# Supplementary Note: Stepwise Substitution of an Antibody Fv against a Bacterial Acylphosphatase

## The starting design and its placement

The target was an acylphosphatase from the Bacteroidota/Chlorobiota group, a member of a family of small enzymes that hydrolyse acyl phosphates. The binder was an antibody Fv, with heavy and light chains written HC and LC. Residues are numbered sequentially along each chain, not by an antibody scheme.

Target sequence: MKKNNMMREWVTRHIIVRGRVQGVGFRVFVRDVAVAFDIRGWVKNNPDGSLELVAHGIKENFQSFVEQIEIGPPSSRVDQVEVQTSEIDTSDSMFRIIA

Starting design: VH: QVQLQESGAELVRPGASVKLSCKASGYNIIMYIMNWVKQRPGQGLEWIGNILPVLDIANYNQKFKDKATLTVDKSSNTAYIQLSSPTSEDSAVYYCTRLTSRGDYWGQGTTLTVSA VL: DIQLTQSPALMSASPGEKVTMTCSASSSVSKIYWYQQKPRSSPKPWIYLTSNLASGVPARFSGSGSGTSYSLTISSMEAEDAATYYCQQRSGFPFTFGGGTKLELK

This is the structural model for those sequences.
């Protein structure tokens, strides 16, 4: 039986978070979790009240990242998390808050 | 395979602090949120709180914030709940659970009995 | 806190009957999770994200709803369906469960 290749798979996702997600420390929460899981990309508040992210990282770490986002910080109320595949280039080695 | 093994039943006297354990196998406990749920005999389920091990942050239901303390020991892959100053109201089954959007993992539960 | 009220608290059904139980939220939630619990057992995930059956759950079960009103339906009661069913929300802290609906075989 052939041994499975243990190559790490990287994923990139575009994420929209809806609910009471602005003014509750959510962007800082996202950055802190992203740093802990070596997730690259950015997060911003949208004018419609949603939170928008582009996130790039190792698939296993990314699953953990999304689970934390679905919960959110204590003052938040997460109603919906939309996750879509993305080909946006996140060549930065960091995770940034961009507005 | 993911499994959550909880410590055995406990019988304690009122006021004696007690610490219940939940050992995870099949995954690294620091990668996922751990929740704790209380169920009194013949009654429903109450969420006590959760812990986010990667940030070392715990969130508590306000009802339990002065009763429960949640911790994780990364080296033993074990989560803990400590109950301060137990009373008969704390006699219950305590579950650890990893709640996910598509599936949960539940421990078998630990029965705590607080005798007079 | 978001309170979940399950109705009825207790019900009975004969084999083959359609069963419907409800879960009402005190404020809007985006989704509900359902659990089945039998005596001396931990809760089993039953329905996730309002309408998706957990692994191993028979196709006679369904979930529906939105906003503040959710339901679990069994199209045709079977003996093994006798259990207590709980709903749960995770839209805001604290996470909360309904008080349960105990379903008995008549």
């Amino acid at each position: 039986m052939k041994k499975n290749n243990m190559m790490r798979e990287w994923v990139t996702r575009h994420i929209i978070v809806r609910g009471r997600v602005q003014g509750v420390g959510f962007r800082v929460f996202v950055r802190d979790v992203a740093v802990a899981f070596d997730i690259r990309g950015w997060v911003k508040n949208n004018p419609d009240g949603s939170l928008e992210l582009v996130a790039h990282g190792i698939k296993e770490n990314f699953q953990s990242f999304v689970e934390q986002i679905e919960i959110g910080p204590p003052s938040s109320r997460v109603d919906q998390v939309e996750v879509q595949t993305s080909e946006i280039d996140t060549s930065d080695s960091m995770f940034r808050i961009i507005a | 395979q993911v499994q959550l093994q909880e410590s055995g039943a406990e019988l304690v006297r009122p006021g004696a602090s007690v610490k219940l354990s939940c050992k995870a196998s099949g995954y690294n406990i620091i990668m996922y949120i751990m929740n704790w749920v209380k169920q009194r005999p013949g009654q429903g389920l109450e969420w006590i709180g959760n812990i986010l091990p990667v940030l070392d942050i715990a969130n508590y239901n306000q009802k339990f914030k002065d009763k429960a303390t949640l911790t994780v020991d990364k080296s033993s892959n074990t989560a803990y709940i400590q109950l301060s100053s137990p009373t008969s109201e704390d006699s219950a089954v305590y579950y650890c659970t990893r709640l996910t959007s598509r599936g949960d993992y539940w421990g078998q539960g630990t029965t705590l009995t607080v005798s007079a | 806190d978001i309170q979940l009220t399950q109705s009825p608290a207790l019900m009975s059904a004969s084999p083959g009957e359609k069963v419907t139980m409800t879960c009402s939220a005190s404020s809007s939630v985006s989704k509900i999770y359902w659990y089945q619990q039998k005596p001396r057992s931990s809760p089993k995930p039953w329905i996730y994200l309002t309408s998706n059956l957990a692994s191993g759950v028979p196709a006679r079960f369904s979930g529906s709803g939105s906003g503040t009103s959710y339901s679990l339906t069994i199209s045709s009661m079977e003996a093994e369906d006798a259990a207590t069913y709980y709903c749960q929300q995770r839209s805001g802290f604290p996470f909360t469960f309904g008080g349960g609906t105990k379903l008995e075989l008549k």

The heavy chain covered a helical face of the target. HC M31 lay on F37 and N61, HC I33 on Q68 and I71, and HC L52, V54 and L55 on a patch formed by F29, D32, V33, A36 and F37. HC R98 formed a salt bridge with E67, which HC Y32 and T100 also touched. The light chain followed the neighbouring strand and loop: LC S28, S30, K31 and S91 hydrogen-bonded along R77, V78 and D79, while LC F93 and F95 rested on I71, with F93 also reaching P74.

Structures and binding effects alike were computed here, never measured. Each trial altered the working design, meaning the best-scoring version up to that point.

## Trial 1: HC M31R

Trial 1 replaced methionine with arginine at HC position 31, in CDR-H1. The substitution was predicted to be advantageous, and it was carried forward. M31 had packed on target F37 and N61. R31 kept the contact with F37 and added a side-chain hydrogen bond to N61, while its backbone hydrogen bond moved from S64 to Q68. Arginine probably suited this spot because it pairs a long aliphatic stem with a polar, charged end.

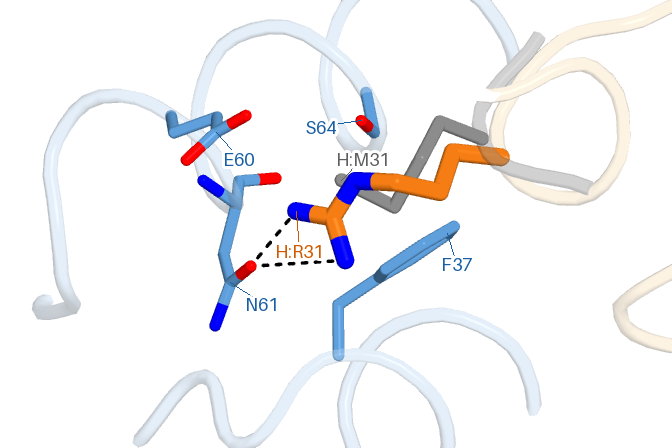
Close-up of HC M31R, with the old side chain in gray, the new one in orange and target residues F37, E60, N61 and S64 in blue. Each close-up shows one of several predicted models, with close polar atoms joined by dashes; the text counts only contacts that most of the models share.

## Trial 2: HC S101R and LC S30Q

Trial 2 combined HC S101R, in CDR-H3, with LC S30Q, in CDR-L1. The pair scored below the working design and was dropped. S101 had hydrogen-bonded to target E70; R101 formed a salt bridge with it instead. Q30 stayed on D79 and reached Q80. Elsewhere, however, the salt bridge between HC R98 and E67 disappeared, as did contacts from HC Y32 and LC S28. The new charge pair may simply not have repaid those losses, and the trial cannot say which substitution was responsible.

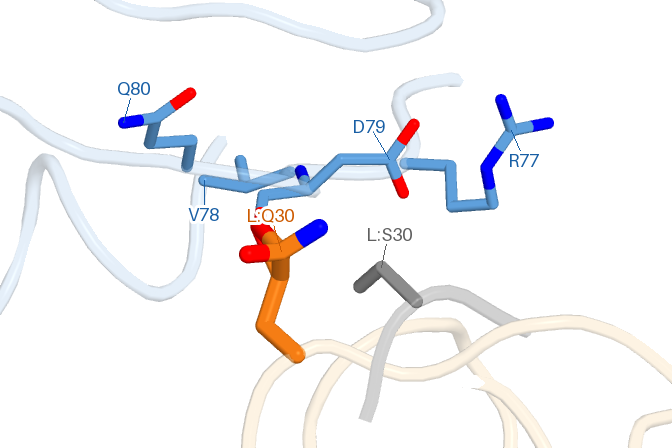
Close-up of LC S30Q beside target residues R77, V78, D79 and Q80.

## Trial 3: LC F93Y

In Trial 3, LC F93 in CDR-L3 became tyrosine. By the score this version was superior, and Y93 entered the working design. Both rings packed on target I71 and P74, so the aromatic contact was preserved. Several contacts elsewhere were lost, including the HC R98 salt bridge with E67, so the contact list does not explain the gain. The added hydroxyl may have suited a partly exposed position.

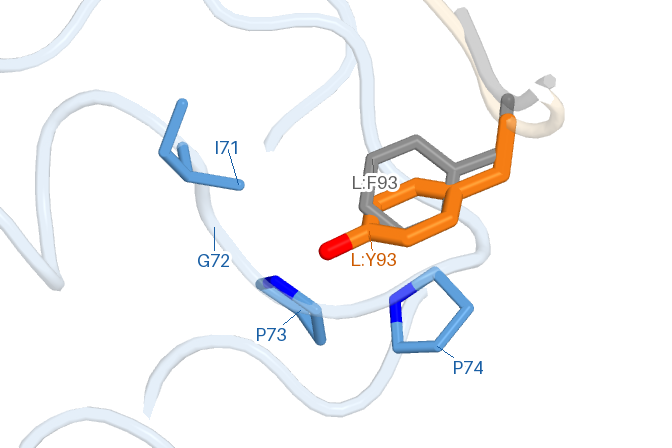
Close-up of LC F93Y beside target residues I71, G72, P73 and P74.

## Trial 4: HC I33L

Trial 4 exchanged isoleucine for leucine at HC position 33, in CDR-H1. It was predicted to diminish binding, so I33 was retained. I33 had packed on target Q68 and I71, whereas L33 kept only I71. HC L52 shifted towards Q68, and both L52 and L55 lost F29. Since the two side chains are equally greasy and similar in size, their different branching is the likelier cause.

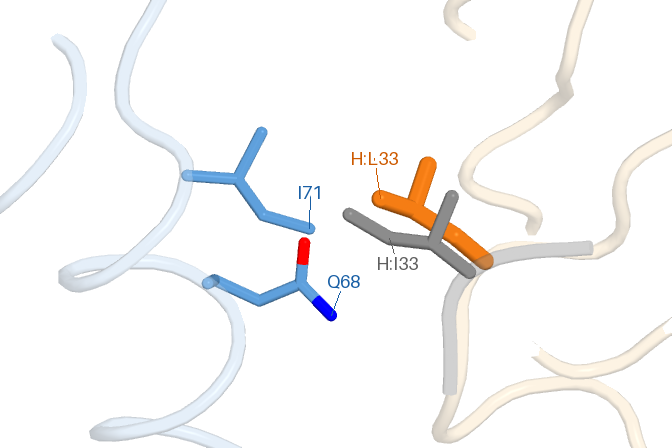
Close-up of HC I33L beside target residues Q68 and I71.

## Trial 5: LC G92D

Trial 5 introduced aspartate in place of glycine at LC position 92, in CDR-L3. The substitution was predicted to be tolerated, scoring about level with the working design, and it was not adopted. G92 had made no steady contact. D92 formed a salt bridge with target R20 and packed on R77, as expected of opposite charges, yet the modelled contacts do not show why this brought no net benefit.

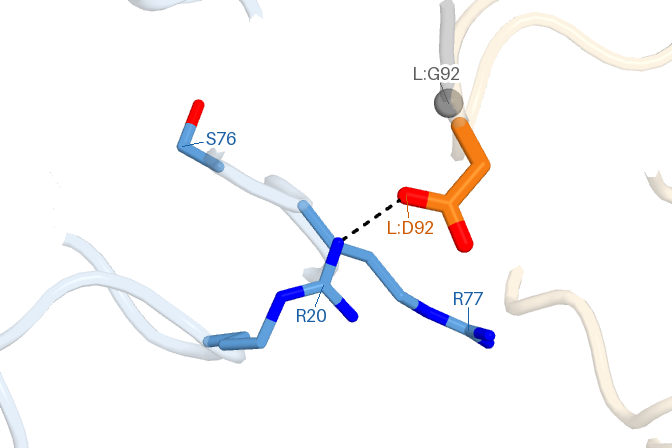
Close-up of LC G92D beside target residues R20, S76 and R77.

## Trial 6: LC K31L

Trial 6 changed lysine to leucine at LC position 31, in CDR-L1. The result was inferior by the score, and K31 stayed. K31 had only grazed target V78 and D79, and L31 held no steady contact at all. Heavy-chain contacts with S64 and E67 returned, but evidently did not compensate. Losing a positive charge near acidic D79 is a plausible reason.

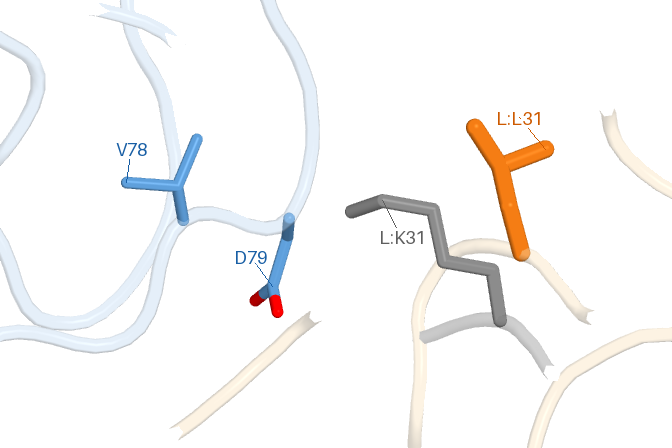
Close-up of LC K31L beside target residues V78 and D79.

## Trial 7: LC Y93E

Trial 7 placed glutamate at LC position 93, where the working design had tyrosine. It was predicted to be severely damaging, and Y93 was kept. The tyrosine ring had rested on target I71 and P74. For the glutamate version the model settled on no reliable placement, so no new contacts can be described. A charged, non-aromatic side chain is a poor substitute for a ring against these nonpolar residues.

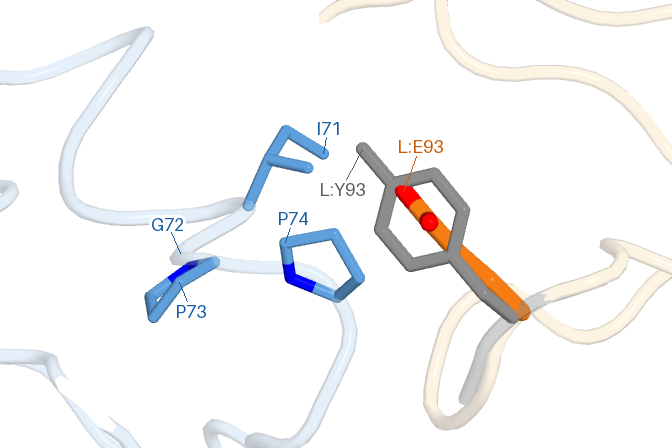
Close-up of LC Y93E, the variant laid onto the earlier design's pose, beside target residues I71, G72, P73 and P74.

## Trial 8: HC Y32D

Trial 8 turned HC Y32, in CDR-H1, into aspartate. This version scored far below the working design and was set aside. Y32 had packed on target E67; with D32, no dependable pose emerged. The substitution removed an aromatic ring and put a negative charge where the target already had one, so repulsion probably contributed.

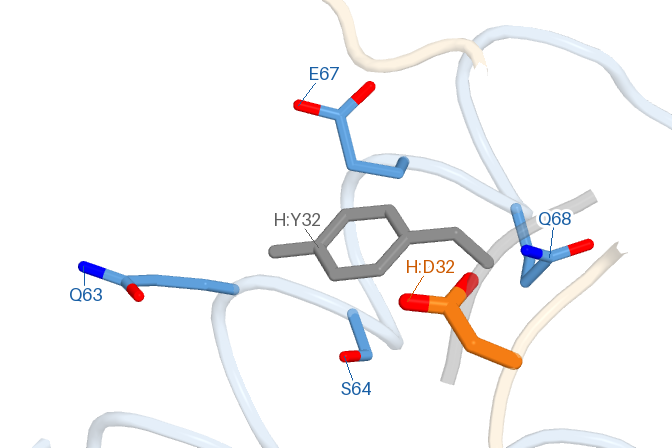
Close-up of HC Y32D beside target residues Q63, S64, E67 and Q68.

## Trial 9: LC S91R

Trial 9 replaced serine with arginine at LC position 91, in CDR-L3. It was predicted to diminish binding greatly, and S91 remained. S91 had lightly touched target S76, R77 and V78; R91 touched only the last two, just as faintly. HC R31 lost its backbone hydrogen bond to Q68, and LC S30 its packing on D79. A bulky positive side chain beside target R77 probably fitted badly.

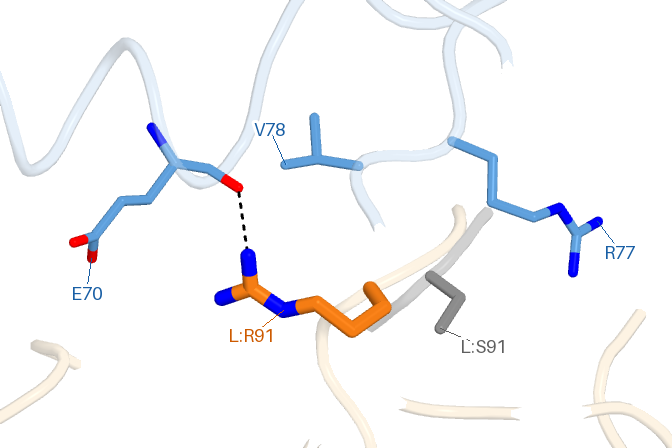
Close-up of LC S91R beside target residues E70, R77 and V78.

## Trial 10: LC S30I

Trial 10 made LC S30 an isoleucine. The variant ranked as inferior, and serine was kept. Both side chains packed on target D79, so the contacts alone do not separate them. A greasy side chain against a charged aspartate is nonetheless an unfavourable match, which may account for the drop.

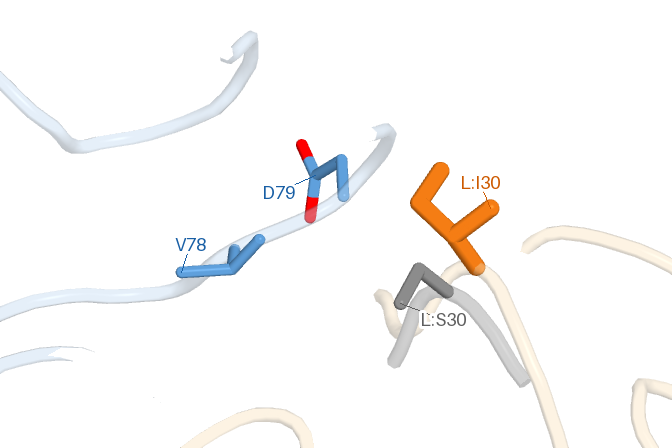
Close-up of LC S30I beside target residues V78 and D79.

## Trial 11: HC R31I, LC S30I and LC S91R

Trial 11 joined HC R31I to LC S30I and LC S91R. Together they were predicted to be highly damaging, and none was carried forward. R31 had been well connected, with a salt bridge to target E60 and hydrogen bonds to N61 and S64, none of which isoleucine's side chain can form. No trustworthy pose was obtained. Both light-chain substitutions had already scored poorly alone, so the share due to R31I is unknown.

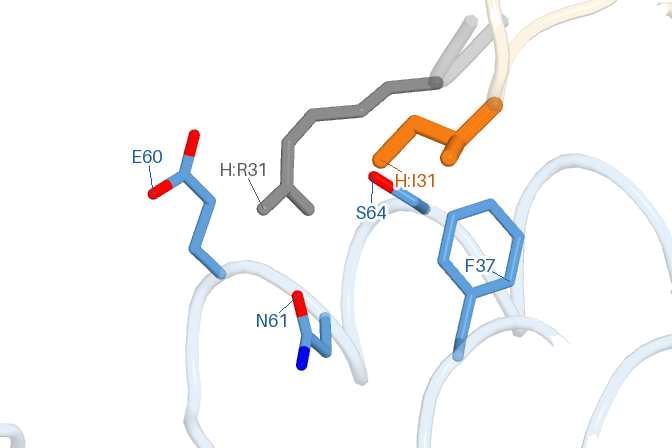
Close-up of HC R31I, the variant laid onto the earlier design's pose, beside target residues F37, E60, N61 and S64.

## Trial 12: HC I30V, HC L55F and LC Y93H

Trial 12 brought together HC I30V in CDR-H1, HC L55F in CDR-H2 and LC Y93H. The combination fell far below the working design, which was left unchanged. I30 had merely brushed target F37, L55 had packed on F29, D32 and V33, and Y93 on I71 and P74. The model gave no confident arrangement for the variant, and the three effects cannot be separated.

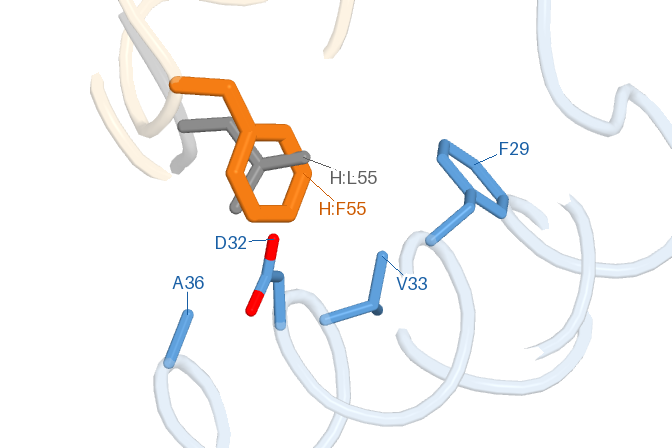
Close-up of HC L55F beside target residues F29, D32, V33 and A36.

## Trial 13: LC T50A

Trial 13 shortened LC T50, in CDR-L2, to alanine. It was predicted to boost binding, and A50 joined the working design. Neither side chain made a steady target contact. Changes appeared elsewhere: LC S30 hydrogen-bonded to D79 and K31 to the backbone of E70, while HC S101 lost its bond to E70. How a residue away from the interface produced this is not clear from the contacts.

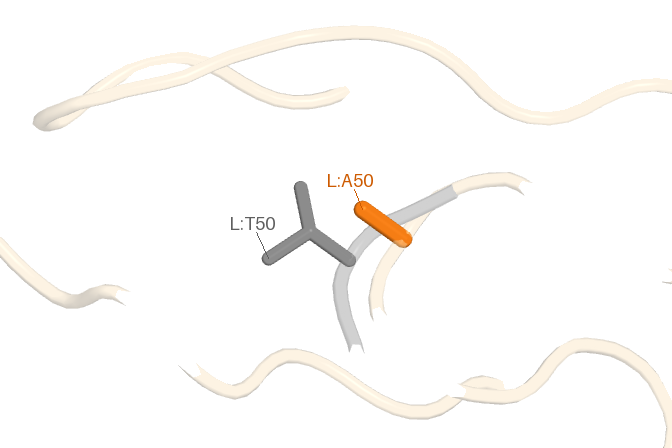
Close-up of LC T50A, where no target residue is near enough to be drawn.

## Trial 14: HC L99T and LC S30G

Trial 14 paired HC L99T, in CDR-H3, with LC S30G. The pair scored above the working design, and both substitutions were adopted. Position 99 made no steady contact before or after. S30 had packed on and hydrogen-bonded to target D79; G30 has no side chain, but its backbone hydrogen-bonded to D79. LC K31 now packed on V78 and D79, perhaps helped by the smaller neighbour. The gain cannot be assigned to either substitution.

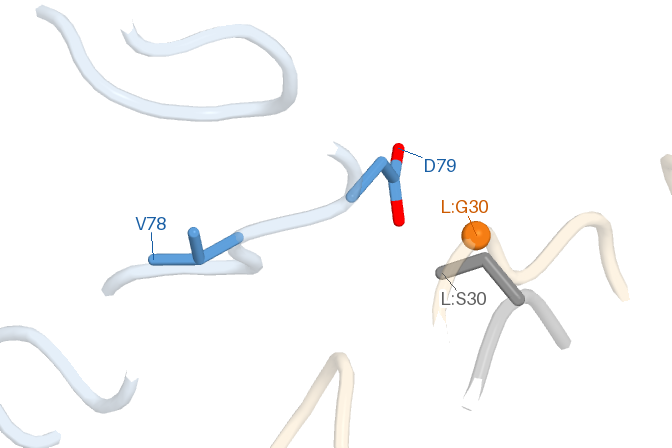
Close-up of LC S30G beside target residues V78 and D79.

## Trial 15: HC T100K, HC R102S and LC R90K

Trial 15 combined HC T100K and HC R102S, both in CDR-H3, with LC R90K in CDR-L3. This trio was predicted to be advantageous, and all three became part of the working design. T100 had packed on target E67, which K100 only skimmed; position 102 made no steady contact, and position 90 just grazed V78. The clearer gains lay elsewhere, with HC R31 on F37, Y32 bonded to S64 and T99 on I71. Which substitution mattered remains open.

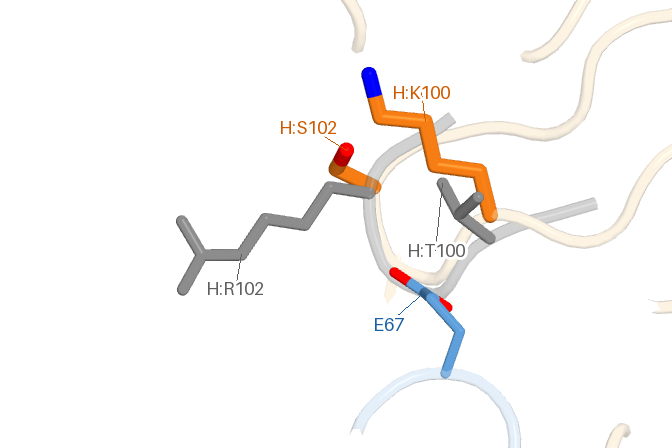
Close-up of HC T100K and HC R102S beside target residue E67.

## Trial 16: HC Y32H, HC S101M and LC Y93L

Trial 16 joined HC Y32H and HC S101M to LC Y93L. The set was predicted to be strongly damaging, and the working design stood. H32 hydrogen-bonded to target E67 but lost Y32's contacts with S64. M101 gave up the hydrogen bonds to E67, and L93 kept P74 but not I71. Less aromatic surface and less polarity at these sites may have contributed, though their shares are unresolved.

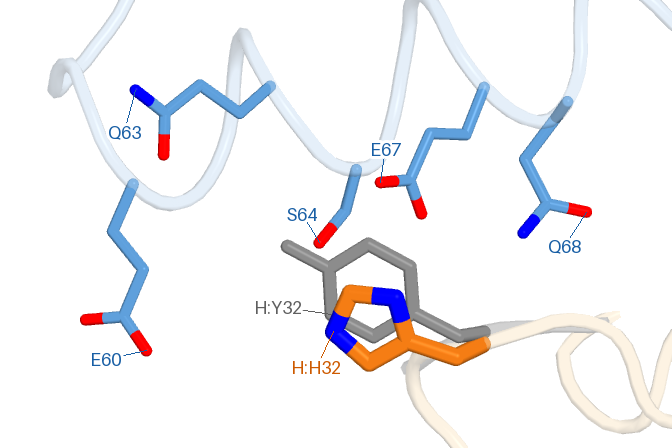
Close-up of HC Y32H beside target residues E60, Q63, S64, E67 and Q68.

## The best-scoring design

The version adopted in Trial 15 was the overall best and was predicted to be far superior to the starting design. It carried HC M31R, L99T, T100K and R102S, with LC S30G, T50A, R90K and F93Y.

Final design: VH: QVQLQESGAELVRPGASVKLSCKASGYNIIRYIMNWVKQRPGQGLEWIGNILPVLDIANYNQKFKDKATLTVDKSSNTAYIQLSSPTSEDSAVYYCTRTKSSGDYWGQGTTLTVSA VL: DIQLTQSPALMSASPGEKVTMTCSASSSVGKIYWYQQKPRSSPKPWIYLASNLASGVPARFSGSGSGTSYSLTISSMEAEDAATYYCQQKSGYPFTFGGGTKLELK

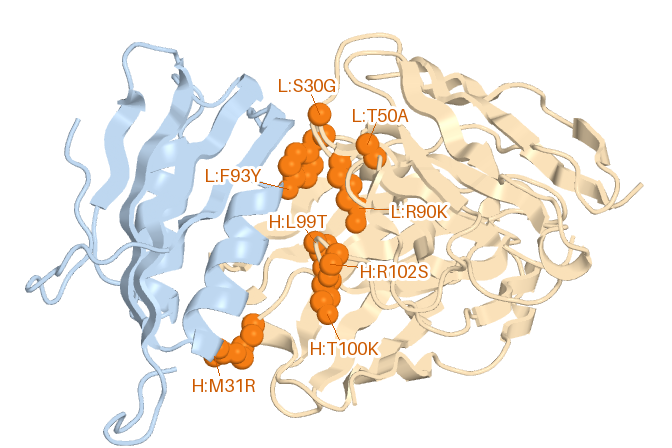
The whole final complex, with the target in pale blue, the binder in pale orange and the side chains that differ from the start as orange spheres.

## What this target wants from a binder

The predictions favored a heavy chain that meets the helices with both polar and greasy side chains. At HC 31, arginine outscored methionine, bonding to N61 while covering F37. At HC 32, tyrosine was preferred beside S64 and E67: aspartate was severely damaging, and histidine appeared only in a failed combination. HC 33 favored isoleucine over leucine against Q68 and I71. HC L52, V54 and L55 supplied nonpolar contact around F29, V33 and F37, but were never tested alone.

On the light chain, position 93 favored an aromatic ring over I71 and P74, with tyrosine above phenylalanine and glutamate far below. Histidine and leucine there failed only in company. LC 91 favored small, polar serine, and arginine was heavily penalised. LC 30, facing D79, appeared to want something small: isoleucine scored lower alone, while glycine's success came alongside another substitution. LC 31 favored lysine, which in the final model formed a salt bridge with E70.

The predictions therefore advise against negative charge near E67, bulk or extra positive charge beside R77, and greasy side chains facing D79. They also caution against judging by contacts alone: a new salt bridge to R20 brought no gain, whereas LC T50A improved the score without touching the target.